Let's begin with an 86-residue minibinder and how it sits on its target, dynactin subunit 5 from Ogataea.

Here is the target: MDQWVETSSKNRLHKTCKIKGLKQISLAGRCTICEHCHLNAQLNSIKVGKNSFLEPFVTVDSSKAEVKLGSYTRIGSKSTIGSGAAIGSRVDVGSGCILEPGCVIRDCCVIEDHVRIPANYLVPPFTRVTIESGTLKEYELPPSYRQINEDKLCILEAVGVRVGNNRN

And here is the starting design: MEEIVEEEINGNKVKAIVKRKKGYLLIRIKVTLKDGSEYKTTIKYYPKEGKLEANWSKLERNFSDEALLVLYAFLKNYLKRWLERQ

Predicted starting complex, target first:
């Protein structure tokens, strides 16, 4: 099935993606942009580090300011990334998340599914963010999460996306 | 028909029982760390869809960091080999 475009740096983009401002989109290599992603870089750039993975139905909009994602970073399905967001390396953003404009997520974080990160909010490195009783909660992650989050991306590159019930 | 896979990763043991079902692999995994602690999970792999299904949140909360590293290293290596054999 020839549903994917592969670039010279081994990036893979699904043909169903809607991309505006392609000349302002930089993928550093071995990135995957899955089906039905929408990338809008007409006015400002979108930059994505190596080995990063955007799951299906992800929206990235840099209309008002550049968006940066680091290396080995996962954006879970149906998540949205607002203008000016700066997301570090080895970050695991879950499905259905809303990263509001200008938010900053440092390296080695886990953003649990369905979390909304408010505009201009800063998540320190090695932090798990969850919603408990309608309130954002931050928990420290151990240093091992540098490798854990990288391994998640290596699996995604090799075998595909993670799915499943995240309720407990 | 099932496959039994046993591996050692950094002194930790992994035993997996892999059953080929219609359209997916059912993978039951036990990780035994050097200190004897054990962690079990079940994962489904749908090769045509490129989907790896589990209750990831519960798994990641219940596995220690070392057990997660061992599990993810095993999954990466085993699934790559399985795909190459197809």
């Amino acid at each position: 099935m020839d549903q994917w475009v592969e670039t010279s740096s081994k990036n893979r983009l699904h043909k169903t993606c809607k991309i505006k401002g392609l000349k302002q989109i930089s993928l550093a290599g071995r990135c995957t942009i899955c089906e039905h992603c929408h990338l809008n870089a007409q006015l400002n750039s979108i930059k994505v580090g190596k080995n990063s993975f955007l799951e299906p139905f992800v929206t990235v909009d840099s209309s008002k300011a550049e968006v940066k994602l680091g290396s080995y970073t996962r954006i879970g399905s149906k998540s949205t990334i607002g203008s000016g967001a700066a997301i570090g390396s080895r970050v695991d953003v879950g499905s259905g998340c809303i990263l509001e404009p200008g938010c900053v997520i440092r390296d080695c974080c886990v953003i649990e599914d369905h979390v909304r990160i408010p505009a201009n909010y800063l998540v320190p490195p090695f932090t798990r963010v969850t919603i408990e009783s309608g309130t954002l909660k931050e928990y420290e992650l151990p240093p091992s999460y540098r490798q854990i989050n990288e391994d998640k991306l290596c699996i995604l590159e090799a075998v595909g996306v993670r799915v499943g019930n995240n309720r407990n | 028909m099932e496959e039994i896979v046993e591996e050692e990763i950094n002194g930790n043991k992994v035993k997996a029982i892999v059953k080929r079902k219609k359209g997916y692999l059912l993978i039951r995994i036990k990780v035994t760390l050097k200190d004897g602690s054990e962690y079990k999970t079940t994962i489904k792999y749908y090769p045509k869809e490129g989907k790896l299904e589990a209750n990831w949140s519960k798994l990641e909360r219940n596995f220690s960091d070392e057990a997660l590293l061992v599990l993810y290293a095993f999954l990466k290596n085993y699934l790559k080999r399985w795909l190459e054999r197809q």

The binder's second helix lies along a target helix, with L68, L69 and Y72 gathered around target I148. Binder G50, L52 and A54 form backbone hydrogen bonds with the target stretch carrying V161 and V163, while W56 and E60, on the binder's first helix, reach target R162. All structures and binding effects here are computed, not measured.

## Mutant 1: position 57

We start with S to N at position 57, in the first helix, where serine only grazes target N166 and N168. This binder is a stronger predicted hit than the starting design and becomes our baseline. The asparagine rests against target E112, so its extra reach probably helps.

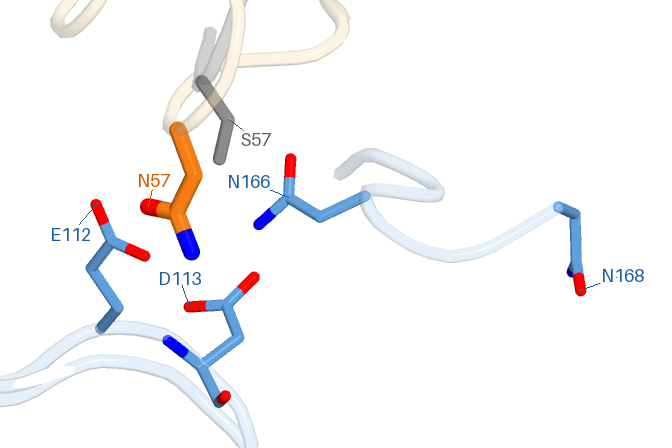
S (gray) to N (orange) at position 57, with target E112, D113, N166 and N168 in blue. The close-ups each come from a single predicted structure, whose polar contacts are dashed; the text counts only contacts that most of the models share.

## Mutant 2: positions 56 and 72

Now take W to Y at position 56 with Y to D at position 72. The tryptophan touches target R162 and hydrogen-bonds to the V163 backbone; the original tyrosine covers target I148, K152 and I155. Modeling suggests much looser binding than the baseline, and no reliable pose emerges. A short, charged aspartate probably suits those isoleucines poorly, though either mutation could be responsible.

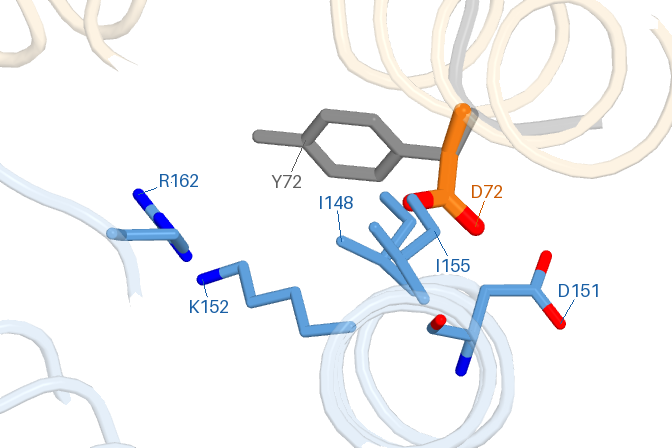
Y to D at position 72, overlaid on the earlier pose, with target I148, D151, K152, I155 and R162.

## Mutant 3: position 51

Next is K to N at position 51, a strand lysine leaning on target V163. The binder is predicted to perform like the baseline, which we keep. Asparagine finds no lasting contact, the pose shifts, and binder G50 and L52 lose their backbone bonds to the target. Apparently that pairing is dispensable.

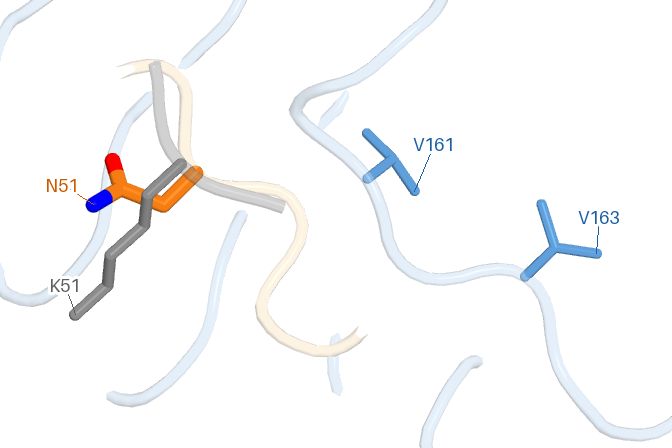
K to N at position 51, with target V161 and V163.

## Mutant 4: position 61

Consider R to L at position 61. This first-helix arginine forms a salt bridge with target E112 and a hydrogen bond with target T130. We get a far weaker predicted hit. Leucine can make neither bond, and binder N57 also leaves target E112. Losing this polar anchor seems to outweigh new contacts from binder Y72 and K76 to target D151.

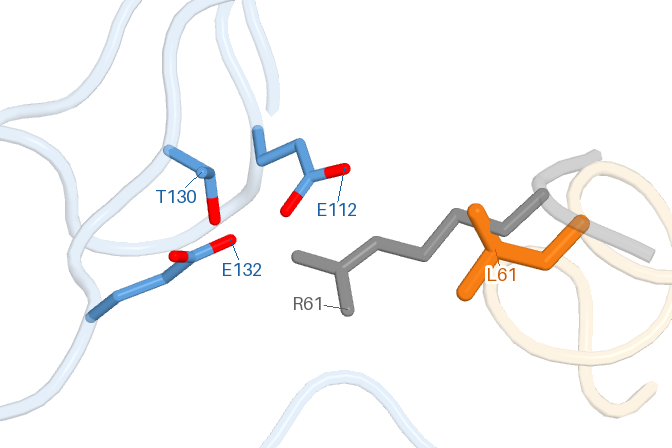
R to L at position 61, with target E112, T130 and E132.

## Mutant 5: position 51

We return to the lysine against target V163, with K to V at position 51. The modeled complex suggests looser binding. Valine has no stable partner, and binder E53 and A54 lose their hold on target V163. Since asparagine is tolerated here, those neighboring losses may matter more than the lysine itself.

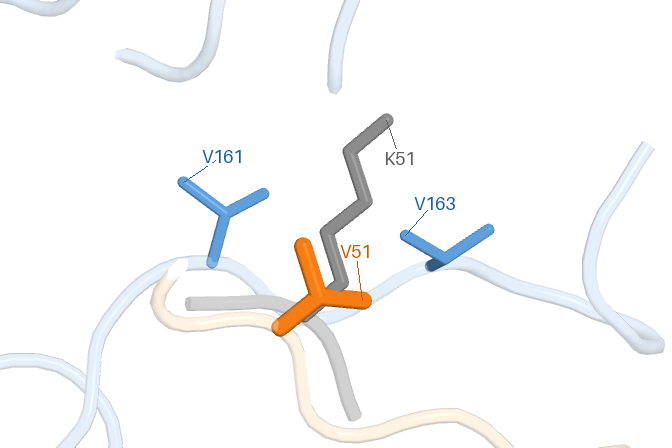
K to V at position 51, with target V161 and V163.

## Mutant 6: positions 56 and 72

Here W to Y at position 56 accompanies Y to V at position 72, replacing the rings on target R162 and the target helix, respectively. The binder is expected to fall far below the baseline, with no convincing placement. Valine is hydrophobic but perhaps too small; equally, the tryptophan loss shared with mutant 2 could explain both results.

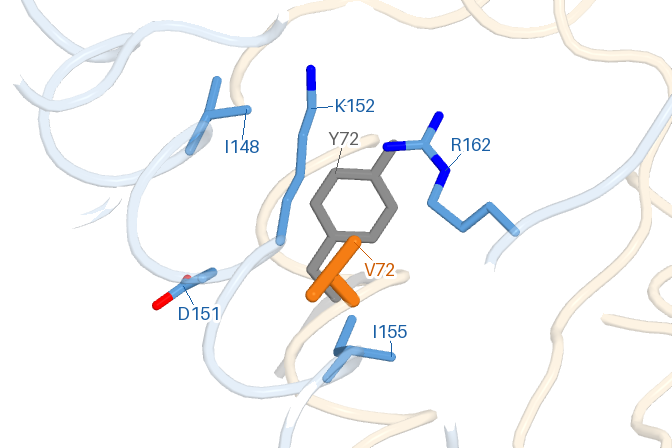
Y to V at position 72, overlaid on the earlier pose, with target I148, D151, K152, I155 and R162.

## Mutant 7: positions 57 and 72

Now we pair N to Q at position 57, which touches target E112, with Y to K at position 72, over target I148, K152 and I155. The prediction is a much weaker hit. The binder sits differently, its lysine on target V159 and its glutamine without a regular partner. Together, the mutations probably remove supports for the earlier pose.

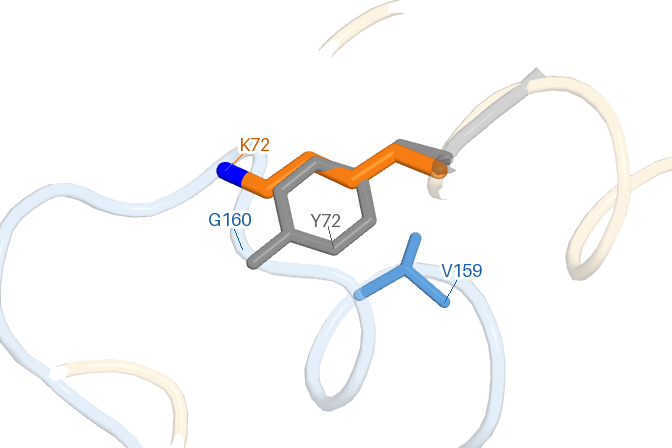
Y to K at position 72, with the old binder overlaid on the new pose, beside target V159 and G160.

## Mutant 8: position 55

What about N to L at position 55, a loop residue that just brushes target N165? Modeled binding is essentially unchanged, so the baseline stays. Leucine settles against that asparagine, binder L52 meets target V159, and binder K76 engages target D151 and C154. But binder N57 loses target E112, so gains and losses may cancel.

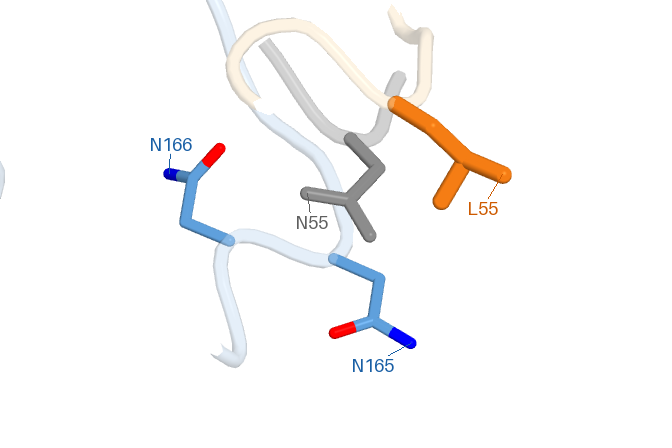
N to L at position 55, with target N165 and N166.

## Mutant 9: positions 68 and 79

On the second helix we have L to R at position 68 and L to I at position 79. These leucines touch target I148 and V159, respectively. The binder is predicted to underperform badly, and its placement is uncertain. Arginine may bring charge into a greasy contact, and beta-branched isoleucine may fit the helix less well; we cannot separate the two.

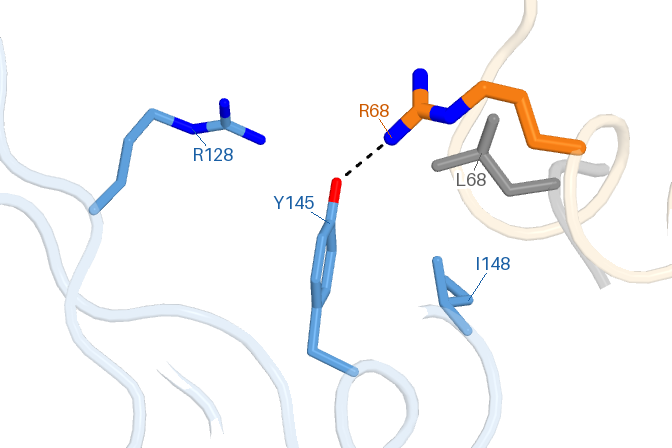
L to R at position 68, with target R128, Y145 and I148.

## Mutant 10: positions 45 and 72

Next come Y to L at position 45, a strand residue on target V159, and Y to R at position 72, over target I148, K152 and I155. This is a far weaker predicted hit, without a dependable pose. Lost aromatic packing at either site is a plausible cause.

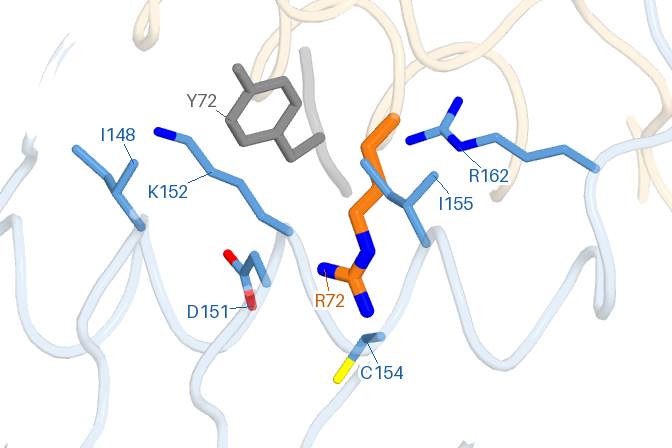
Y to R at position 72, with target I148, D151, K152, C154, I155 and R162.

## Mutant 11: positions 28 and 62

Take R to E at position 28, on a strand, with N to K at position 62, in the first helix. Neither original residue consistently touches the target. The modeled complex suggests tighter binding, and both mutations join the baseline. The replacements make no consistent contact either, so the interface doesn't explain the gain.

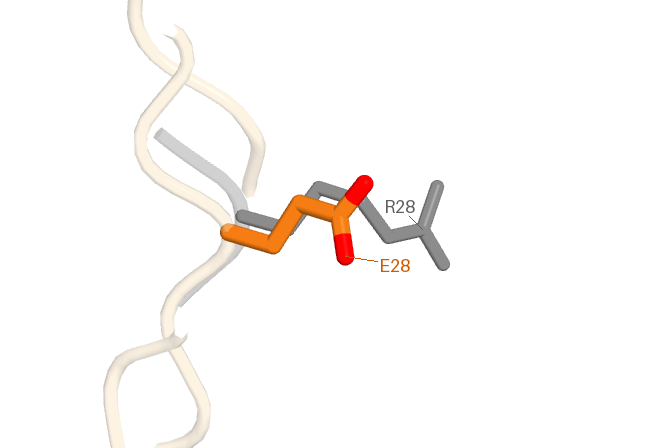
R to E at position 28, with no target residue near enough to draw.

## Mutant 12: position 23

Then comes G to D at position 23, in a loop away from the interface. Predicted performance is about level with the baseline, and we keep glycine. The aspartate also stays clear of the target, presumably why it matters little.

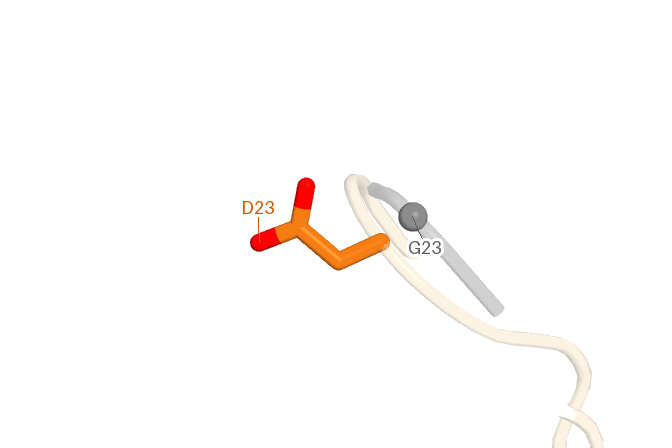
G to D at position 23, with no target residue near enough to draw.

## Mutant 13: positions 60 and 70

Now consider E to F at position 60 with V to A at position 70. The glutamate makes salt bridges to target K152 and R162 while lying near negatively charged target D92; the valine has no regular target contact. This binder is a stronger predicted hit, and both mutations carry forward.

Phenylalanine nestles against target D92, V110 and Y145, while alanine stays off the interface. The pose shifts: binder K51 trades target V163 for a salt bridge with target E35, binder W56 meets target K152, and binder N57 gains target D113. The backbone bonds to target V161 disappear. Exchanging charge repulsion for aromatic packing is a likely explanation, although neither mutation is tested alone.

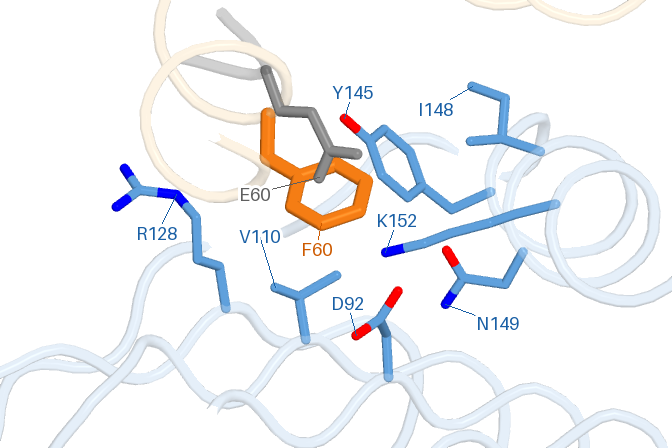
E to F at position 60, with target D92, V110, R128, Y145, I148, N149 and K152.

## Mutant 14: positions 49 and 75

Here we have E to D at position 49, in a loop, and L to I at position 75, in the second helix. The originals only skim target V161 and I155, respectively. Modeling suggests much looser binding, with no trustworthy pose. Such light contacts don't explain so large a drop.

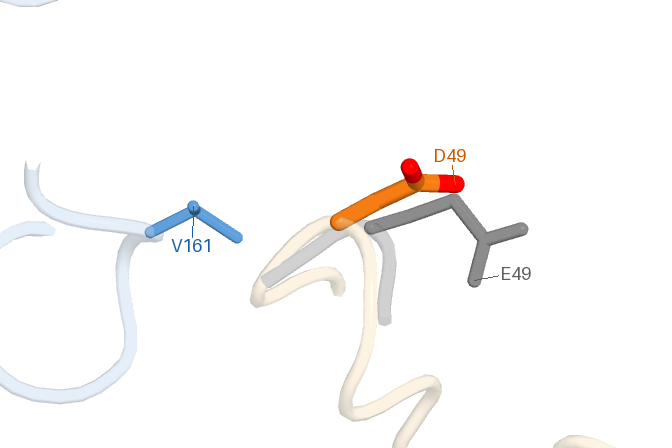
E to D at position 49, overlaid on the earlier pose, with target V161.

## Mutant 15: positions 45 and 69

Take Y to Q at position 45, which rests on target V159, with L to I at position 69, against target Q147 and I148. The binder is predicted to fall far short of the baseline and cannot be placed reliably. Polar glutamine may cover the valine poorly, or isoleucine's branching may disturb the helix packing.

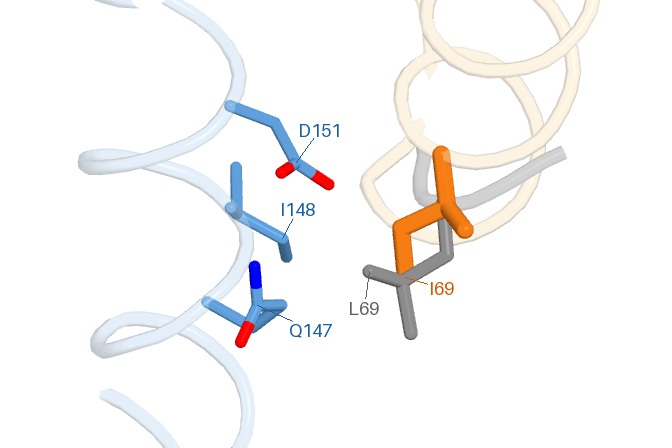
L to I at position 69, with target Q147, I148 and D151.

## What the target wants

The best design overall is mutant 13, predicted to bind far better than the start, with a confidently modeled interface. It carries R to E at position 28, S to N at 57, E to F at 60, N to K at 62 and V to A at 70.

Here is its sequence: MEEIVEEEINGNKVKAIVKRKKGYLLIEIKVTLKDGSEYKTTIKYYPKEGKLEANWNKLFRKFSDEALLALYAFLKNYLKRWLERQ

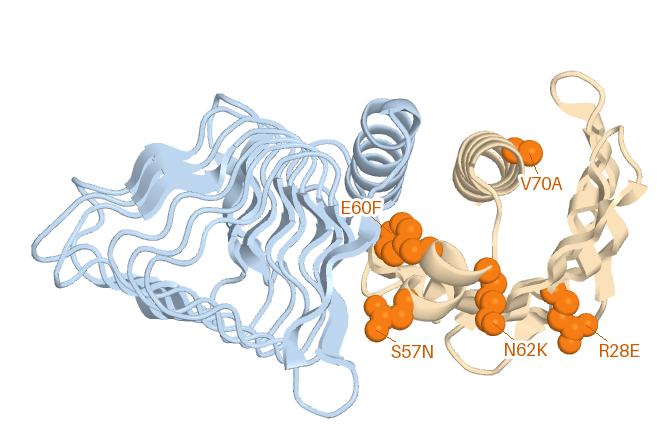
The final complex, with the target pale blue, the binder pale orange and side chains that differ from the start as orange spheres.

So what do the predictions favor? They favor hydrophobic cover for the target helix: binder L68, L69 and Y72 around target I148, and binder Y45, L79 and L83 on target V159. Binder W56 adds a large ring against target K152, and binder D65 hydrogen-bonds to target S144.

On the binder's first helix, they favor asparagine at 57 and arginine at 61 facing target E112, each supported by a single mutation. Position 60 appears to prefer an aromatic ring to an acid beside target D92, V110 and Y145. Backbone pairing with the target looks negotiable.

The predictions discourage leucine at 61 and valine at 51. They also argue against replacing the rings at 45, 56 and 72 or the leucines at 68, 69, 75 and 79, though that evidence comes entirely from paired mutations.